# Side-chain changes in a minibinder against a streptococcal DNA repair methyltransferase

The target was methylated-DNA--protein-cysteine methyltransferase from Streptococcus, a protein that repairs alkylated guanine in DNA. Its binding site comprised a helical surface and the neighboring loops.

Target sequence: MTVFYQTTYSSPIGDLSLLADEEGLLGVWFLEQRYFQRGYEEILALEEDNRHLIAARKWLDAYFKGENPSLSALSLCPRGTAFQQRVWQLLQDIPYGETLTYGDIAQRLNCPSAQAVGGAVGKNPLSIMIPCHRVLGSRGHLTGYAGGLDRKNWLLAHEQSAI

Starting binder, 67 residues: QALDEAMIFLMEVFIEFMDIVIENMMNGNDEPDPDDPMDVPPMPPETFEKYLRKKKFLKRLLKLLKQ

The two are predicted to dock like this:
Amino acid sequence: MTVFYQTTYSSPIGDLSLLADEEGLLGVWFLEQRYFQRGYEEILALEEDNRHLIAARKWLDAYFKGENPSLSALSLCPRGTAFQQRVWQLLQDIPYGETLTYGDIAQRLNCPSAQAVGGAVGKNPLSIMIPCHRVLGSRGHLTGYAGGLDRKNWLLAHEQSAI
Amino acid sequence: QALDEAMIFLMEVFIEFMDIVIENMMNGNDEPDPDDPMDVPPMPPETFEKYLRKKKFLKRLLKLLKQ
């Protein structure tokens, strides 16, 4: 029997819903974002932190203070197809304060469709920690973010001001 | 085995492509930016239904291949 834990984290750009099980962090979503809690709509969760949610809160505290905290303290357990997992793994390699385009990601994966990459990027269940906000359209245009373009712009500017 | 993995990868790519094209074309932009893969034109109803049927078929096939 899997036990789920869910709490809310208050951030400067809106509340985040945090979800974990005993093995790791399953979700970090802005309330009302696109794909909110996708794949977890029917679960029952305890309204309390477990060790993974405590670690996630510490990570978010450091991130929003302008630090670049290591993901090594977190156990990230995003669920998805093998293709989605490959996209999300590549996103984690984008350095703090840097960006890639959807086309760059598609090329690195030998994926014939930048739109399929965009779909997988948008379905990222771990906002900020898997940095889908660091993915831009062609020529550096700010396009597509499940949490909204205002939040995407904020996160990018935040990372730039911290260097 | 490597062939099965490559086939599953391409099917998952195509399903993801169909999902996002369908979702974005329901709210399509009449003047899409060709440099933005997420910005697509509105879709005719018959094309929309064709994509939905193809997606459902591929999902069933993928489920069988993973058994």

The binder's first helix lay across target Phe83, Gln115 and Lys123, and a binder loop reached target Tyr102, Ser138 and Thr143. Each trial modified the current lead, the best design up to that point. All structures and binding effects were computed, and none was tested experimentally.

## Trial 1: Glu16Lys + Glu23Trp

The binder was changed by Glu16Lys + Glu23Trp, and predicted binding was impaired. Binder Glu16 had hydrogen-bonded to target Gln84 and paired with Lys123, while binder Glu23 had engaged target Arg34 and Tyr35. The variant could not be placed reliably, plausibly because both acids were gone and a lysine would face a like charge.

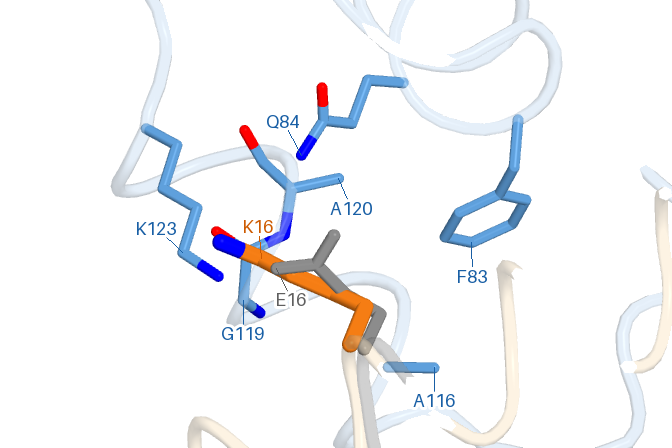
Glu16Lys overlaid on the earlier pose, with the old side chain gray, the new one orange and target residues, including Gln84 and Lys123, blue. These views use one predicted model apiece and draw its polar contacts as dashes; the text goes by what most predictions agree on, which may be fewer bonds.

## Trial 2: Val13Gln + Glu16Tyr + Ile20Phe

With Val13Gln + Glu16Tyr + Ile20Phe, the binder ended up with weaker predicted binding. Binder Val13 had rested against target Phe83, Cys111 and Pro112, and binder Ile20 against target Gln115 and Gly119. No dependable pose emerged. The aromatic rings may have crowded the target helix, compounding the loss of the acid.

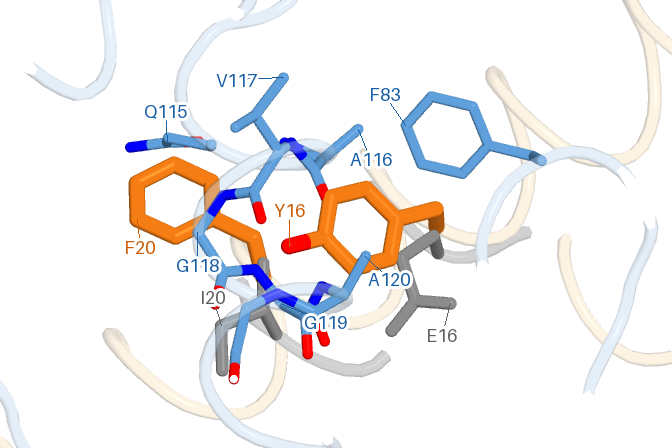
Glu16Tyr and Ile20Phe overlaid on the earlier pose near target Phe83, Gln115 and Gly119.

## Trial 3: Glu16Thr + Glu23Val + Pro37Asp

Glu16Thr + Glu23Val + Pro37Asp was predicted to disfavor complex formation. It removed the same acids as trial 1, along with the binder proline that had nestled against target Tyr102, Ala114 and Gln115. The resulting placement was uncertain, and no single change could be blamed.

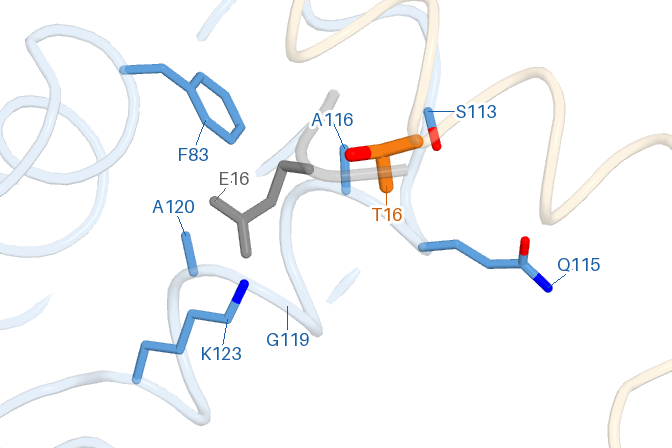
Glu16Thr overlaid on the earlier pose near target Phe83, Ala116 and Lys123.

## Trial 4: Glu16Asn + Ile20Glu + Asp35Tyr

The Glu16Asn + Ile20Glu + Asp35Tyr variant was expected to bind more loosely than the current lead, still the starting design. Neutral side chains could not reproduce the salt bridges from binder Glu16 and Asp35 to target Lys123 and Arg139, and an acid may have suited the niche of binder Ile20 poorly. There was no trustworthy pose to confirm either explanation.

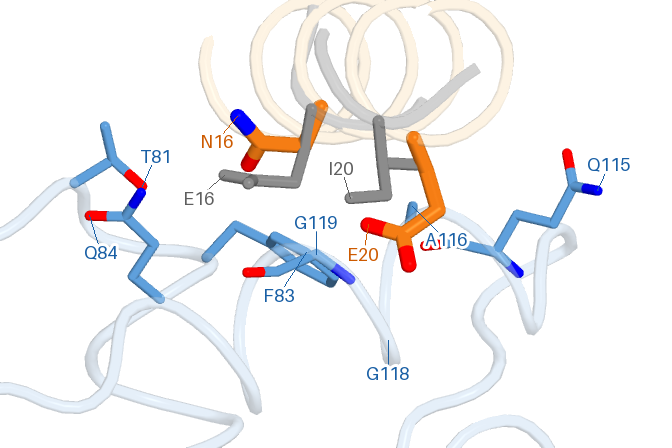
Ile20Glu and Glu16Asn overlaid on the earlier pose near target Gln84, Gln115 and Gly119.

## Trial 5: Leu10Tyr + Val13Ala + Met38Thr

For Leu10Tyr + Val13Ala + Met38Thr, predicted affinity moved upward, and the variant became the current lead. Binder Leu10 had lacked a stable partner, whereas tyrosine hydrogen-bonded to the backbone of target Asn110. Binder Ala13 kept only target Phe83, and binder Thr38 still met target Gly118.

Elsewhere, binder Glu16 reached target Ala120 and binder Asp33 hydrogen-bonded to target Thr143, while some contacts with target Gln115 and Ser138 lapsed. The tyrosine may have added an anchor while the smaller side chains let the binder settle, but their contributions were not separated.

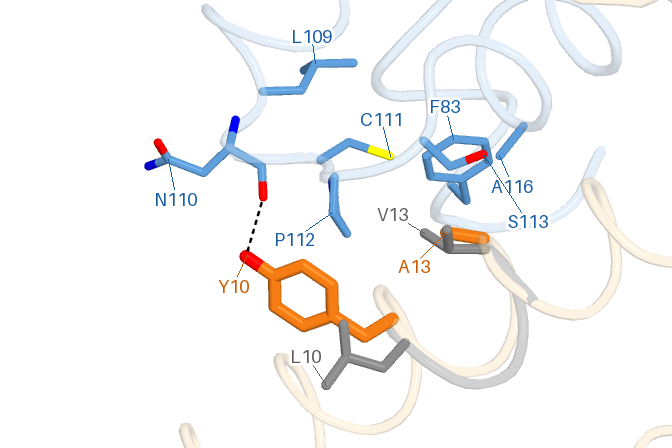
Val13Ala and Leu10Tyr with target Phe83, Asn110, Cys111 and Pro112.

## Trial 6: Met18Leu + Met25Gln

The binder was changed by Met18Leu + Met25Gln, and computed binding was enhanced, so both were kept. Neither helix position made a lasting contact with the target before or after, leaving the gain unexplained by contacts.

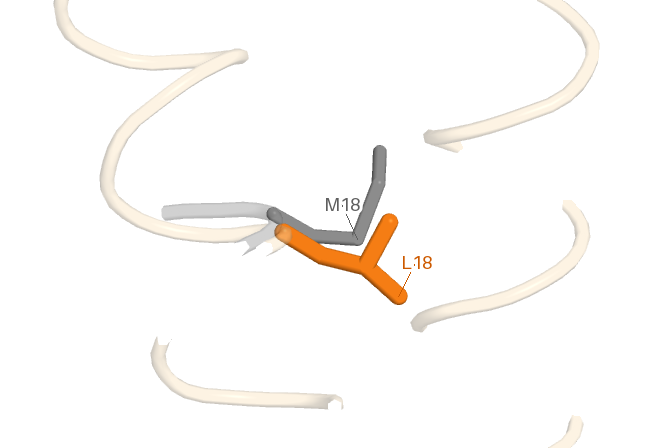
Met18Leu, with no target residue near enough to be drawn.

## Trial 7: Glu12Ile + Asp36Ala

As for Glu12Ile + Asp36Ala, the binder was predicted to bind far worse. Binder Glu12 had hydrogen-bonded to the backbone of target Ala82 and Phe83, and binder Asp36 had leaned on target Thr143. Isoleucine's side chain cannot accept hydrogen bonds, which may explain why no well-defined pose was found.

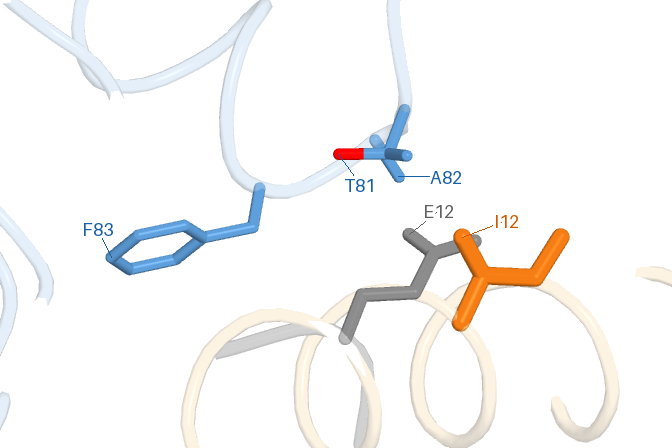
Glu12Ile with target Thr81, Ala82 and Phe83.

## Trial 8: Ile20Val

Ile20Val was predicted to favor complex formation and was carried forward. The side chain's contact moved from target Gly119 to Gln115, and binder Glu23 stopped resting against target Tyr35. Valine is one carbon smaller but still nonpolar and branched, so it may have fitted more easily against the target helix.

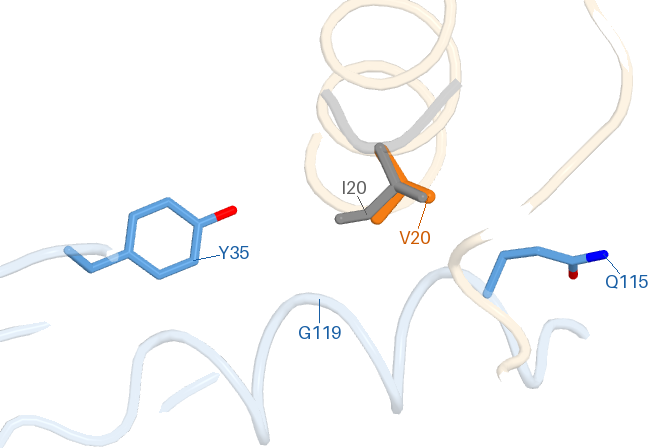
Ile20Val with target Tyr35, Gln115 and Gly119.

## Trial 9: Val21Gly + Asp39Ser

The Val21Gly + Asp39Ser variant was expected to bind more tightly than the current lead and replaced it. Neither original residue had a persistent target contact. Afterward, binder Gly21 only grazed target Gln115, and binder Ser39 remained free.

Binder Phe17 gained a backbone hydrogen bond to target Gln115, and binder Asp35 bonded backbone to backbone with target Ser138. Target Lys123 exchanged its salt bridge with binder Asp19 for one with binder Glu23. The benefit therefore appeared indirect, perhaps reflecting a closer approach.

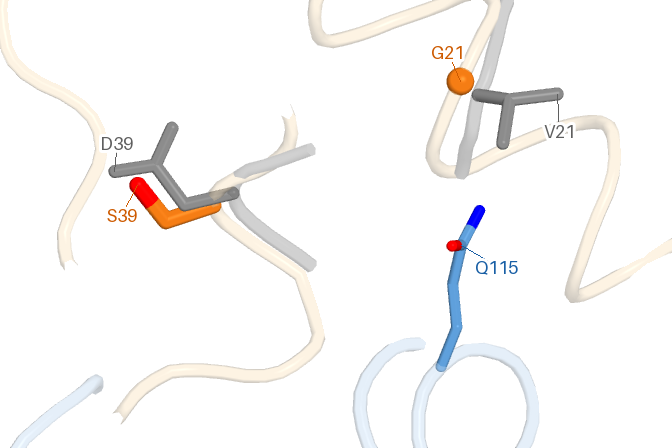
Val21Gly and Asp39Ser with target Gln115.

## Trial 10: Asp19Tyr + Asp33Glu

For Asp19Tyr + Asp33Glu, modeled affinity moved sharply downward. Binder position 19 only brushed target Lys123 with either side chain, but binder Glu33 failed to keep the aspartate's hydrogen bond to target Thr143. The pose shifted, and binder Asp35 and Asp36 lost contacts with target Ser138, His141 and Thr143. The longer acid may have unseated the loop, although the tyrosine could have contributed.

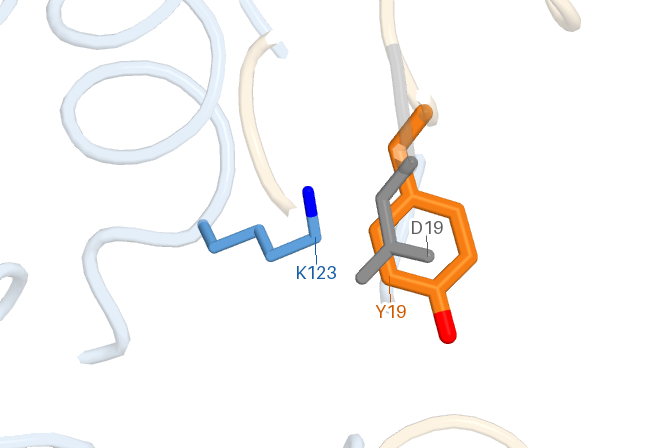
Asp19Tyr with target Lys123.

## Trial 11: Ala2Glu + Val40Thr

The binder was changed by Ala2Glu + Val40Thr, with essentially no net effect on predicted binding, and neither change was kept. Binder position 2 still had no regular partner, and position 40 still just skimmed target Gln115. Both were probably too peripheral for added polarity to matter.

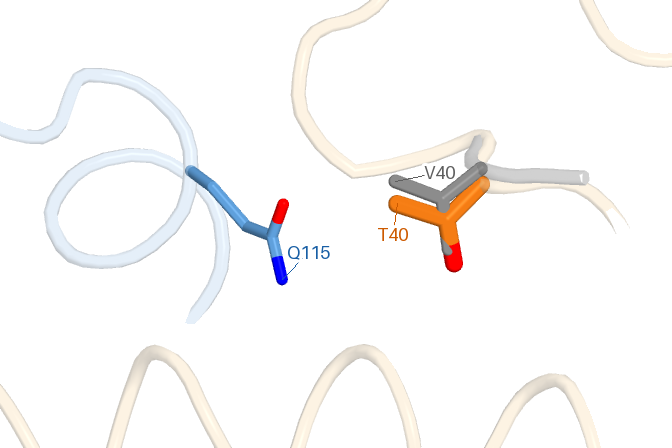
Val40Thr with target Gln115.

## Trial 12: Tyr10Leu + Asp35Pro

With Tyr10Leu + Asp35Pro, the binder ended up with much weaker computed binding. Leucine gave up the hydrogen bond to target Asn110. Proline, which has neither a carboxylate nor a backbone amide hydrogen, lost the bonds to target Ser138 and His141, and binder Asp33 also released target Thr143. Renewed contacts from binder Glu16 and Asp19 to target Lys123 evidently did not compensate.

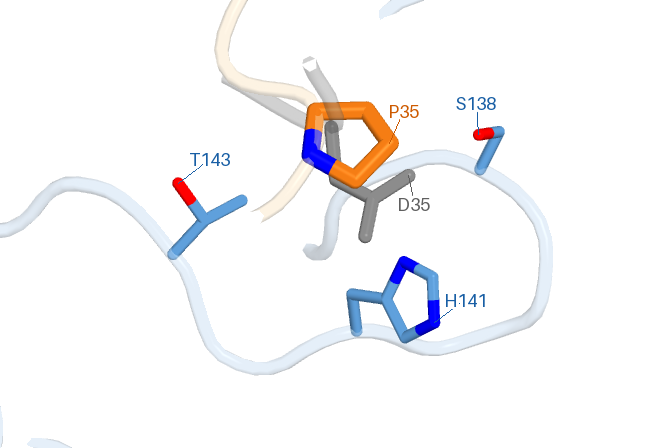
Asp35Pro with target Ser138, His141 and Thr143.

## Trial 13: Glu16Ile + Val20Leu

Glu16Ile + Val20Leu was predicted to strongly disfavor complex formation. No reliable pose was obtained. Isoleucine could not replace the glutamate's polar bonds to target Gln84 and Lys123, and leucine restored bulk where trimming had helped. As in earlier trials, binder Glu16 was not changed alone, so its importance remained an inference.

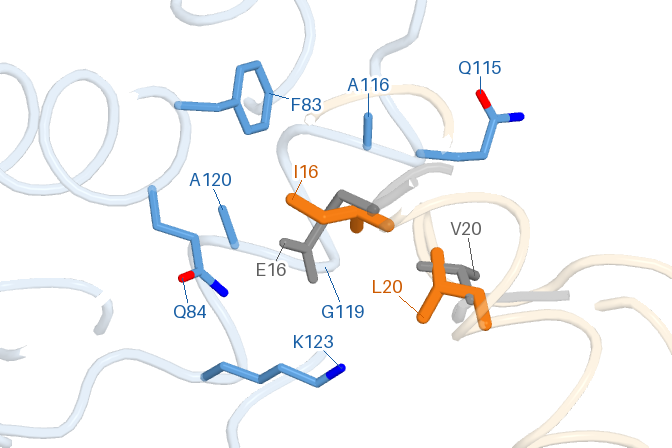
Glu16Ile and Val20Leu with target Phe83, Gln84, Gln115 and Lys123.

## Trial 14: Glu12Pro + Asp36Gln

The Glu12Pro + Asp36Gln variant was expected to bind far more loosely than the current lead. The new residues still touched target Thr81 and Thr143, respectively. However, the hydrogen bonds to target Ala82 and Phe83 disappeared, as did the backbone bond between binder Asp35 and target Ser138. This suggested that contact alone could not replace polar anchoring, though proline may also have distorted the binder helix.

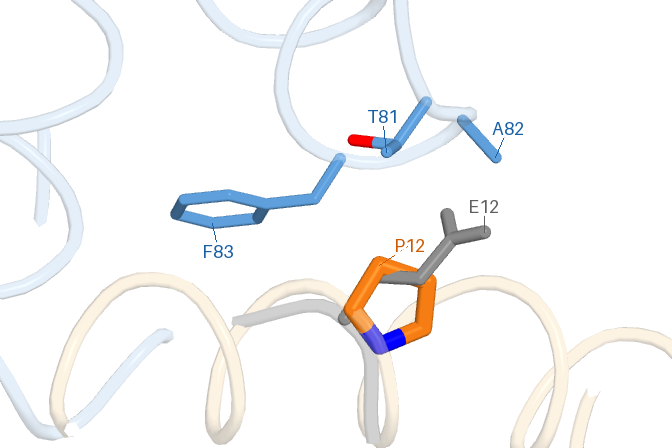
Glu12Pro with target Thr81, Ala82 and Phe83.

## Trial 15: Pro34Glu

For Pro34Glu, predicted affinity stayed about level, and the current lead was retained. The proline had only glanced off target Ser138, whereas the glutamate formed a salt bridge with target Arg139. Binder Asp19 also paired again with target Lys123. The cost of shedding water or loosening the loop may have offset these attractions.

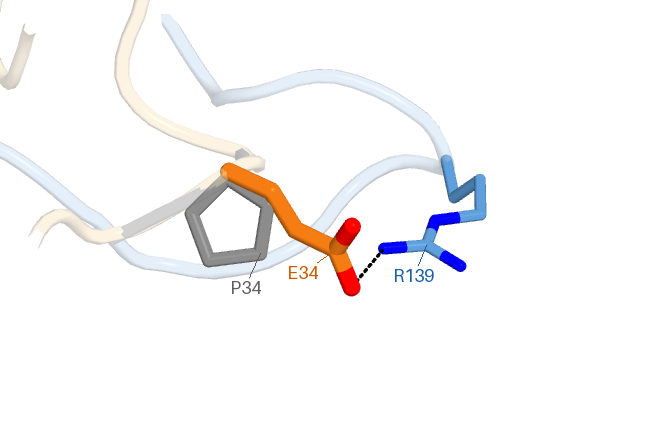
Pro34Glu with target Arg139.

## Trial 16: Tyr10Leu + Asp19Gln + Val20Thr

The binder was changed by Tyr10Leu + Asp19Gln + Val20Thr, and modeled binding was severely impaired. The hydrogen bond to target Asn110 was lost again. Binder Gln19 stayed at the fringe of target Lys123, and binder Thr20 remained against target Gln115. Together with trial 12, this pointed to the tyrosine, although a hydroxyl at binder position 20 could also have been costly.

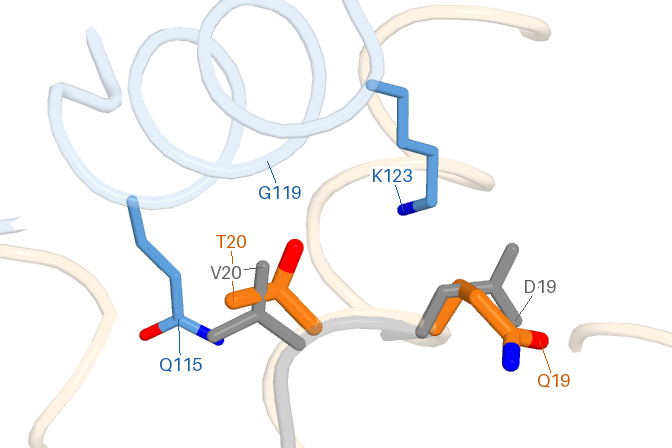
Val20Thr and Asp19Gln with target Gln115, Gly119 and Lys123.

## The final design

The best design came from trial 9 and carried Leu10Tyr + Val13Ala + Met18Leu + Ile20Val + Val21Gly + Met25Gln + Met38Thr + Asp39Ser. It was predicted to bind far better than the starting design, with a confidently modeled interface.

Final sequence: QALDEAMIFYMEAFIEFLDVGIENQMNGNDEPDPDDPTSVPPMPPETFEKYLRKKKFLKRLLKLLKQ

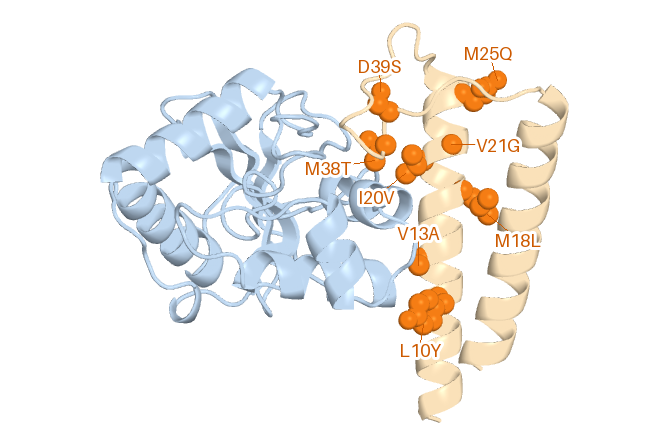
The final complex, with the target pale blue, the binder pale orange and side chains that differ from the start as orange spheres.

## What the predictions favored

Along the binder helix, the predictions favored glutamates with specific partners: Glu12 for the backbone of target Ala82 and Phe83, Glu16 for target Gln84 and Lys123, and Glu23 for target Arg34, Tyr35 and Lys123. Binder Tyr10 supplied a hydrogen bond to target Asn110, while binder Phe9 and Phe17 provided aromatic contact around target Phe83 and Gln115. Small residues at binder positions 13, 20 and 21 accompanied gains, although only Val20 was tested alone.

In the binder loop, the favored arrangement had the short acids Asp33, Asp35 and Asp36 against target Ser138, His141 and Thr143, with binder Pro37 beside target Tyr102 and binder Thr38 over target Gly118.

The predictions argued against replacing the anchoring acids or tyrosine, enlarging binder position 20, and putting proline at binder positions 12 or 35, though this evidence came mostly from combined changes. Extra salt bridges at the edge of the interface brought no predicted benefit.